# Minibinder variants against a cyanobacterial tetratricopeptide repeat protein

The target is a tetratricopeptide repeat family protein from Cyanophyceae, possibly a single domain of it.

Target sequence: MATSLNNLANLYNSQGRYTEAEPLYLEALDLYKRLLGDNHPSVATSLNNLALLYYFQGRYTEAEPLYLEALDLRKRLLGDNHPDVAQSLNNLALLYYSQGRYTEAEPLYLEAINIATQALGENHPHTQTFYQNYLEMLSQLPEAELRQRFPDEVVEMLKPKPPHP

Starting binder: SRVLQLLLHVNRIIEDSKKYSLKELLELRKEIRSMYLSFSKEQKKKFVKVLKKIKEFFKERGDKLGQKVYDILAGGIDNDN

Predicted structure:
Amino acid sequence: MATSLNNLANLYNSQGRYTEAEPLYLEALDLYKRLLGDNHPSVATSLNNLALLYYFQGRYTEAEPLYLEALDLRKRLLGDNHPDVAQSLNNLALLYYSQGRYTEAEPLYLEAINIATQALGENHPHTQTFYQNYLEMLSQLPEAELRQRFPDEVVEMLKPKPPHP
Amino acid sequence: SRVLQLLLHVNRIIEDSKKYSLKELLELRKEIRSMYLSFSKEQKKKFVKVLKKIKEFFKERGDKLGQKVYDILAGGIDNDN
Repeated sequence: MATSLNNLANLYNSQGRYTEAEPLYLEALDLYKRLLGDNHPSVATSLNNLALLYYFQGRYTEAEPLYLEALDLRKRLLGDNHPDVAQSLNNLALLYYSQGRYTEAEPLYLEAINIATQALGENHPHTQTFYQNYLEMLSQLPEAELRQRFPDEVVEMLKPKPPHP
Repeated sequence: SRVLQLLLHVNRIIEDSKKYSLKELLELRKEIRSMYLSFSKEQKKKFVKVLKKIKEFFKERGDKLGQKVYDILAGGIDNDN
């Protein structure tokens, strides 16, 4: 039952039907906690999905505590080096990035990339996605900061390509 | 691009050199080499060109440990003509 609620909420969320998705996610989370206890992987997934819903609506202050709870739970249940922990770190980094909080986002991206590289490999689609998100954030940093950290050739590669004429 | 991603990965490992054991560096070397070998001829040329600039970057800053870590990670890759 709770999995079906979560899946329907995911569908509504993907369609941008946030007001229809939210009560389903809340019901699924409550049901998972009551049936499985607070310390279960399904609770972490449910928290993450609800946080993602709030993130897409720009409700960052509501998303942050949910992402933090999901991350903590995944670390306790699966270990610090599990790929699901990397996913949670990337999600929290994206939240901070979307608020312009680059100094807070960067260490989370780097930790997610490190975990994913060790657990899944450099070529894995998830590892590559985390790199892409990190590259996007780097492209927003002041150029003087980038040139202090990277050779000029790397900084030039970080610049976005010109739009089509 | 995959070339930029691998260059950033190498740069990050060198920046954080104290974190890694020799065993970990040799495993990372295998992954770096695997991805490098999957590159096209043009990608390989670009990767090696910029990789040498990473080496110079850490040398110019006097980072002795970083230079040693670079040699472990990039040994054999940056020796092309």

Binding has not been measured, and every structure and outcome described here is a computed prediction.

## 1. Leu4 to Met

Leu4, in the binder's first helix, rests against the target's Met157 and Leu158. Changing it to Met is disfavored by the calculation, so the starting design remains the baseline. The variant has no reliable placement on the target, leaving no contacts to interpret. A flexible, unbranched chain may fit this hydrophobic patch less snugly than leucine.

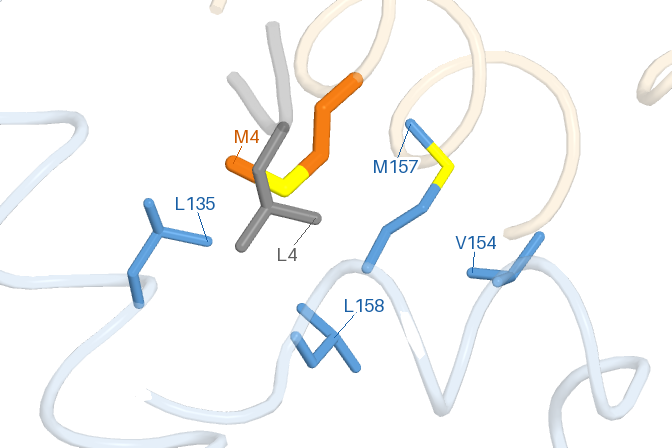
Binder Leu4 to Met near target Leu135, Val154, Met157 and Leu158, with the old side chain gray, the new one orange and target residues blue. Each close-up shows one of several predicted models, with close polar atoms joined by dashes; the text counts only contacts that most of the models share.

## 2. Arg12 to Asn

This step puts Asn in place of Arg12, a first-helix residue that touches target Leu110. The variant scores above the baseline and replaces it. Asn12 keeps that contact and adds a hydrogen bond to target Tyr134. Binder His9 also gains packing against target Ile113 and Thr117 and a hydrogen bond to target Asn114. A short, neutral amide probably suits this partly hydrophobic surface better than a long, charged chain.

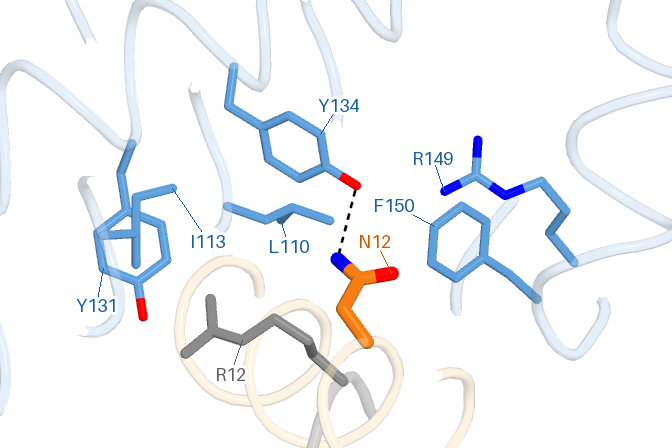
Binder Arg12 to Asn, with target Leu110, Ile113, Tyr131 and Tyr134.

## 3. Leu8 to Pro

Binder Leu8 lies among the target's Leu135, Leu138, Phe150 and Leu158. With Pro here, the design comes out far behind in the prediction, and the mutation is dropped. No dependable binding arrangement emerges. Proline lacks the backbone NH needed for helical hydrogen bonding, so it likely distorts the first helix where it meets the target.

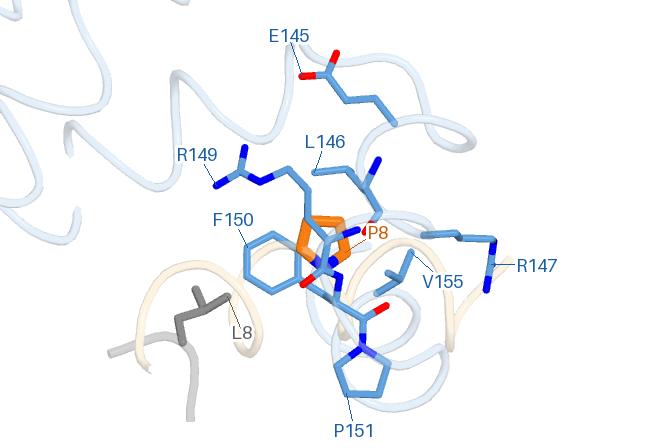
Binder Leu8 to Pro, overlaid on the earlier design's pose, with target Arg147, Arg149, Phe150 and Pro151.

## 4. Tyr20 to Leu

Tyr20, in a binder loop, touches target Asn114 and hydrogen bonds to it. The Leu variant scores about level with the baseline and is not kept. Leu20 only grazes Asn114, while binder Leu28 comes into contact with it. The lost hydrogen bond seems either unimportant or offset by that packing.

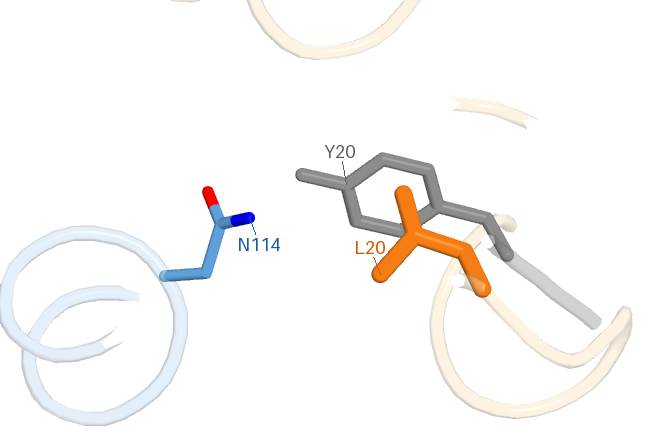
Binder Tyr20 to Leu beside target Asn114.

## 5. Asn11 to Asp

In the first helix, Asn11 hydrogen bonds to the backbone of target Arg149 and leans on target Phe150. Mutation to Asp is strongly disfavored by the calculation, so Asn stays. The variant cannot be positioned with confidence. Asp is similar in shape but cannot donate a hydrogen bond, and it would plausibly put a negative charge beside a backbone carbonyl and an aromatic ring.

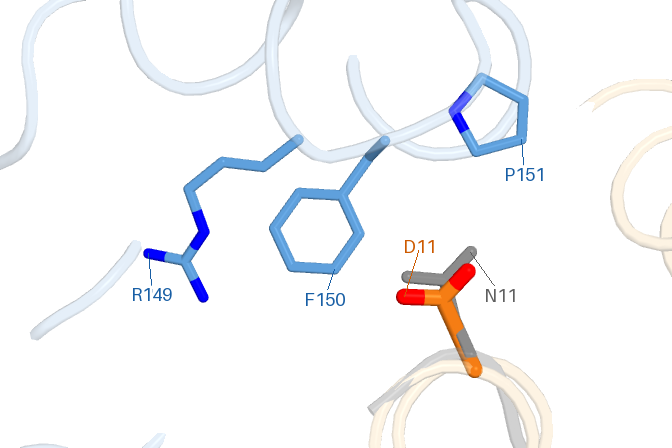
Binder Asn11 to Asp, with target Arg149, Phe150 and Pro151.

## 6. Leu4 to Trp

Here Trp replaces binder Leu4, the neighbor of target Met157 and Leu158. The result scores far below the baseline and is discarded. Its placement on the target is uncertain, but the bulky indole ring may simply exceed the space that leucine occupies.

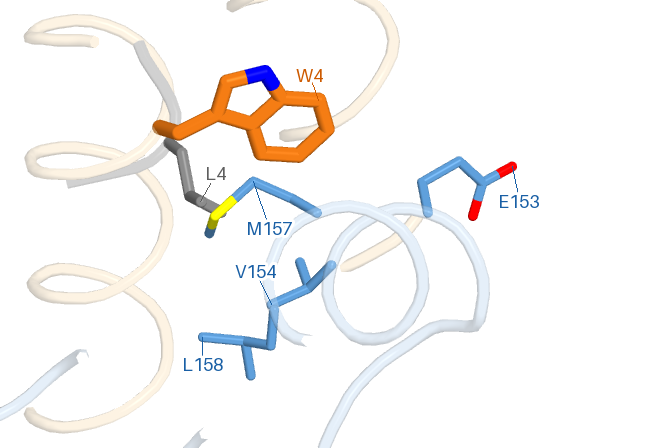
Binder Leu4 to Trp near target Glu153, Val154, Met157 and Leu158.

## 7. Leu8 to Val

Binder Leu8, in contact with target Leu135, Leu138, Phe150 and Leu158, is shortened to Val. This design comes out far ahead in the prediction and becomes the baseline, carrying Asn12 with it.

Of those partners, Val8 retains only Leu135 and Phe150, and binder His9 loses its contacts with target Ile113, Asn114 and Thr117. The contacts alone do not explain the gain. One possibility is that a smaller hydrophobic side chain, on an intact helix, lets the binder seat more comfortably.

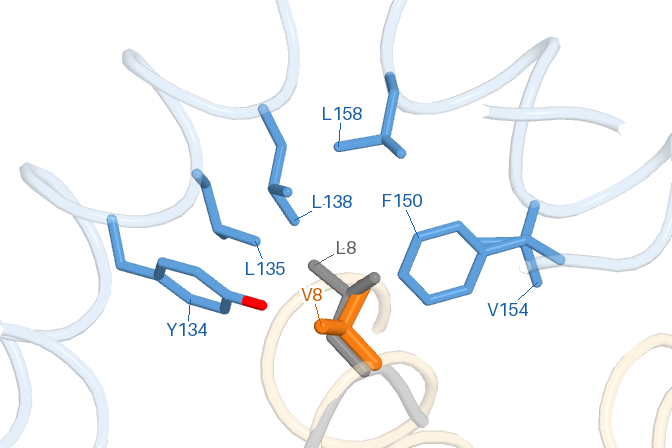
Binder Leu8 to Val among target Leu135, Leu138, Phe150 and Leu158.

## 8. Glu15 to Arg

Glu15, in the first helix, makes only glancing contact with target Arg149. Reversing its charge with Arg leaves the prediction essentially unchanged, and the baseline keeps Glu. Arg15 lies against Arg149, bringing like charges together, and binder Met35 gains contact with target Asn123. Added packing and repulsion may roughly cancel.

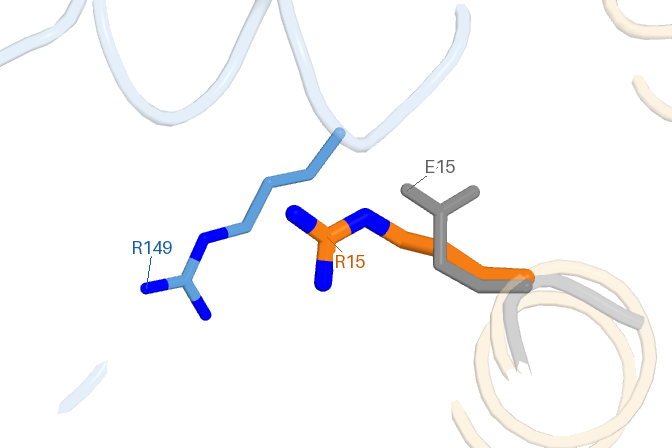
Binder Glu15 to Arg beside target Arg149.

## 9. Met35 to Arg

Met35, in the binder's second helix, sits against target Glu122. Arg at this position is favored by the calculation and joins Val8 and Asn12 in the baseline.

Arg35 still touches Glu122 and now hydrogen bonds to target Tyr131. Binder His9 gives up its own packing and hydrogen bond with that tyrosine, and binder Glu31 loses a hydrogen bond to the Glu122 backbone. Arginine likely helps by combining a long packing surface with a polar tip, and its charge may suit the nearby glutamate, although no salt bridge is seen.

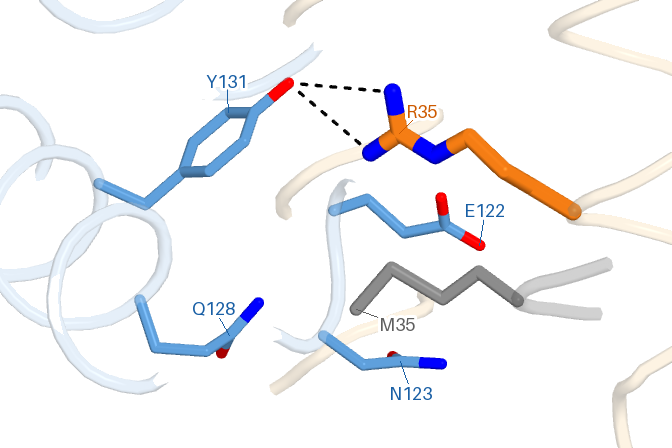
Binder Met35 to Arg, with target Glu122, Asn123, Gln128 and Tyr131.

## 10. Arg2 to Glu

Near the start of the first helix, Arg2 hydrogen bonds to target Asn123. The Glu variant comes out behind in the prediction and is set aside. Glu2 finds no lasting partner on the target. The missing hydrogen bond is a likely cause, perhaps compounded by placing an acid near target Glu122.

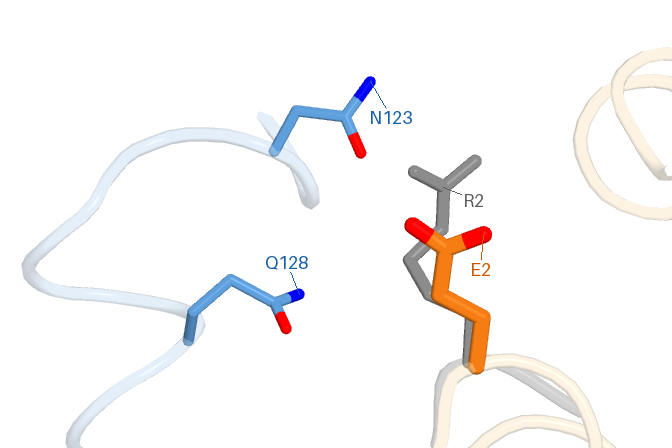
Binder Arg2 to Glu near target Asn123 and Gln128.

## 11. Val50 to Met

Val50, in the binder's third helix, touches target Glu153. Met is neither favored nor disfavored, so Val remains. Met50 reaches target Val154 and Met157 as well as Glu153. Binder Arg2 adds packing with target Asn123 and a hydrogen bond to target Gln128, and binder Lys53 forms a salt bridge with Glu153. However, binder Ile54 loses contact with Val154, suggesting that the longer chain partly takes over a neighbor's role.

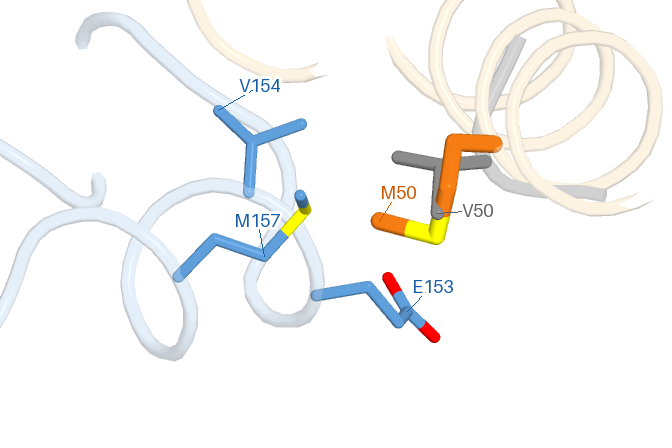
Binder Val50 to Met, with target Glu153, Val154 and Met157.

## 12. Lys53 to His

Lys53, also in the third helix, lies along target Glu153. With His here, the design scores about the same, and the baseline stands. His53 preserves the packing and adds a hydrogen bond to Glu153, which may be worth little if water competes for the same groups.

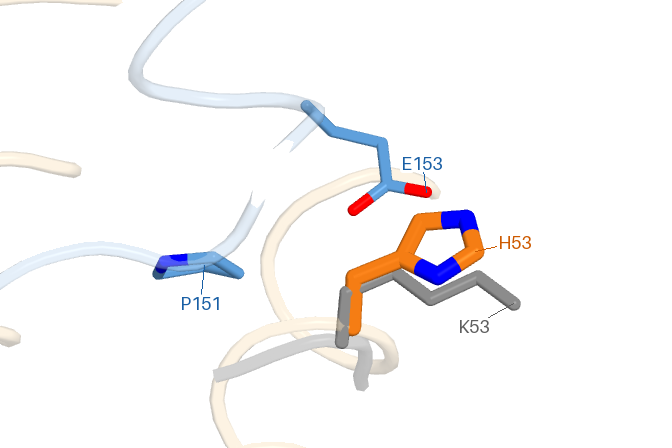
Binder Lys53 to His near target Pro151 and Glu153.

## 13. Leu4 to Tyr

In the current baseline, binder Leu4 contacts target Leu135, Met157 and Leu158. Its Tyr replacement scores below the baseline and is not retained. Tyr4 touches only Met157, and binder Lys46 loses its contact with that residue. Taken with the Met and Trp results, this suggests that the patch selects for leucine's compact, branched shape as well as hydrophobicity.

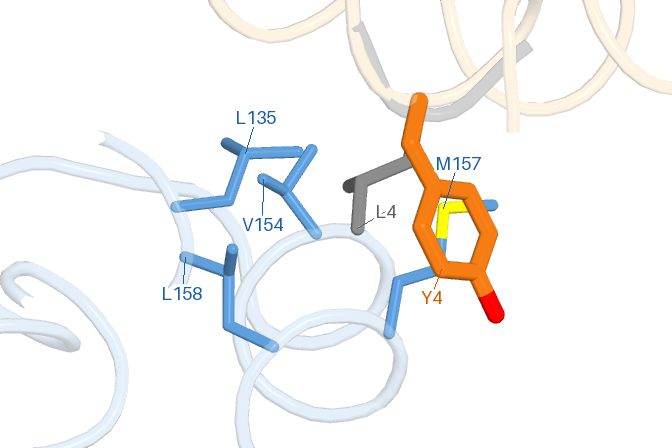
Binder Leu4 to Tyr among target Leu135, Val154, Met157 and Leu158.

## 14. Lys53 to Glu

This step turns binder Lys53, which rests on target Glu153, into Glu. The designs come out roughly even in the prediction, and Lys is retained. Glu53 stays against Glu153 despite their like charges, while binder Lys46 forms a salt bridge with that target residue. The bridge may compensate, or charge at position 53 may matter little.

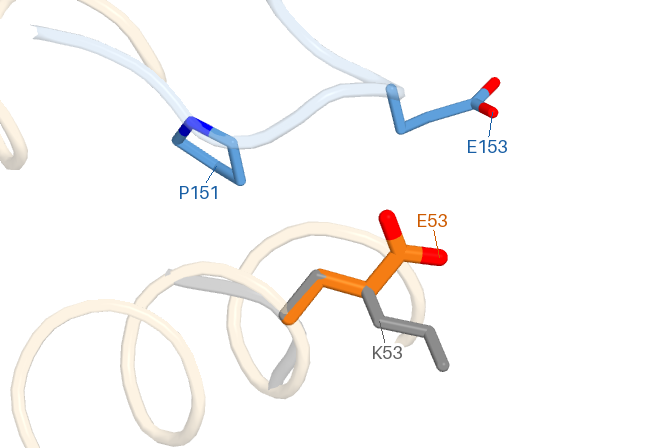
Binder Lys53 to Glu, with target Pro151 and Glu153.

## 15. Arg2 to Tyr

Tyr takes the place of binder Arg2, the hydrogen bond partner of target Asn123. The calculation shows no clear preference, so Arg stays. Tyr2 maintains the bond and packs against target Asn123 and Gln128. Compared with the Glu result, this suggests that reaching Asn123 matters more than carrying a positive charge.

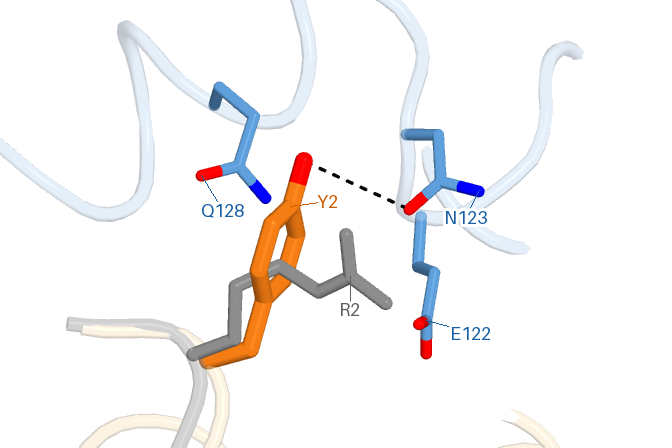
Binder Arg2 to Tyr near target Glu122, Asn123 and Gln128.

## 16. Phe57 to Thr

Phe57, in the third helix, covers the target's Arg149, Phe150 and Pro151. Mutation to Thr is disfavored by the calculation and is not carried forward. Thr57 scarcely reaches Pro151, and binder Ile54 loses contact with target Val154. A new hydrogen bond from binder Arg61 to the backbone of target Gln148 apparently cannot replace the ring's broad packing.

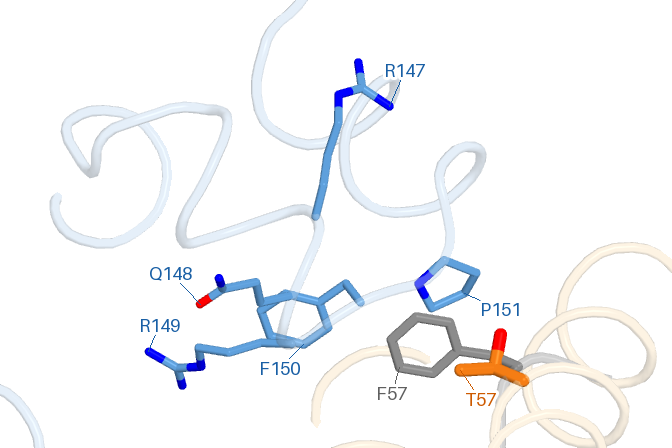
Binder Phe57 to Thr, with target Gln148, Arg149, Phe150 and Pro151.

## The best design and what the predictions favor

The best design is the baseline from step 9, which combines Leu8 to Val, Arg12 to Asn and Met35 to Arg. It scores far above the start and has a confidently predicted interface.

Final binder: SRVLQLLVHVNNIIEDSKKYSLKELLELRKEIRSRYLSFSKEQKKKFVKVLKKIKEFFKERGDKLGQKVYDILAGGIDNDN

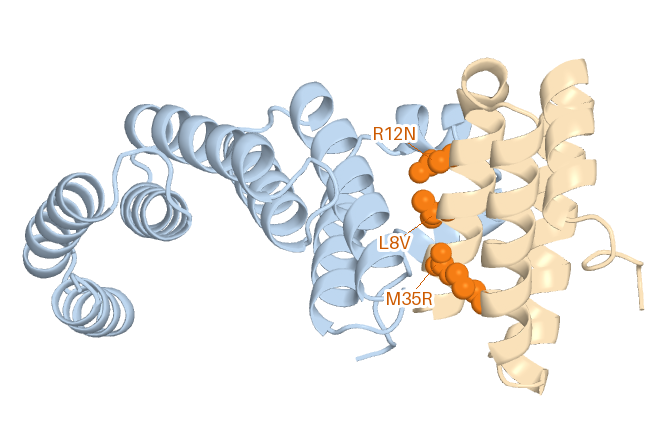
The final complex, with the target pale blue, the binder pale orange and side chains that differ from the start as orange spheres.

The predictions favor a first helix that sets modestly sized aliphatic side chains against target Leu135, Phe150, Met157 and Leu158. Binder Leu4 and Val8 do this best among the variants tried, alongside the unmutated Leu7. Neutral amides suit the adjacent positions, with binder Asn11 bonding to the target's Arg149 backbone and binder Asn12 to its Tyr134.

Elsewhere on the binder, the preferences are Arg35 against target Glu122 and Tyr131, a broad ring such as Phe57 over target Arg149 to Pro151, and Arg or Tyr at position 2 to reach target Asn123. Binder positions 15, 20, 50 and 53 tolerate the mutations tried, and extra contacts there bring no clear predicted gain.

The changes to avoid in the binder are Met or large aromatics at position 4, Pro at 8, Asp at 11, Glu at 2 and a small side chain such as Thr at 57.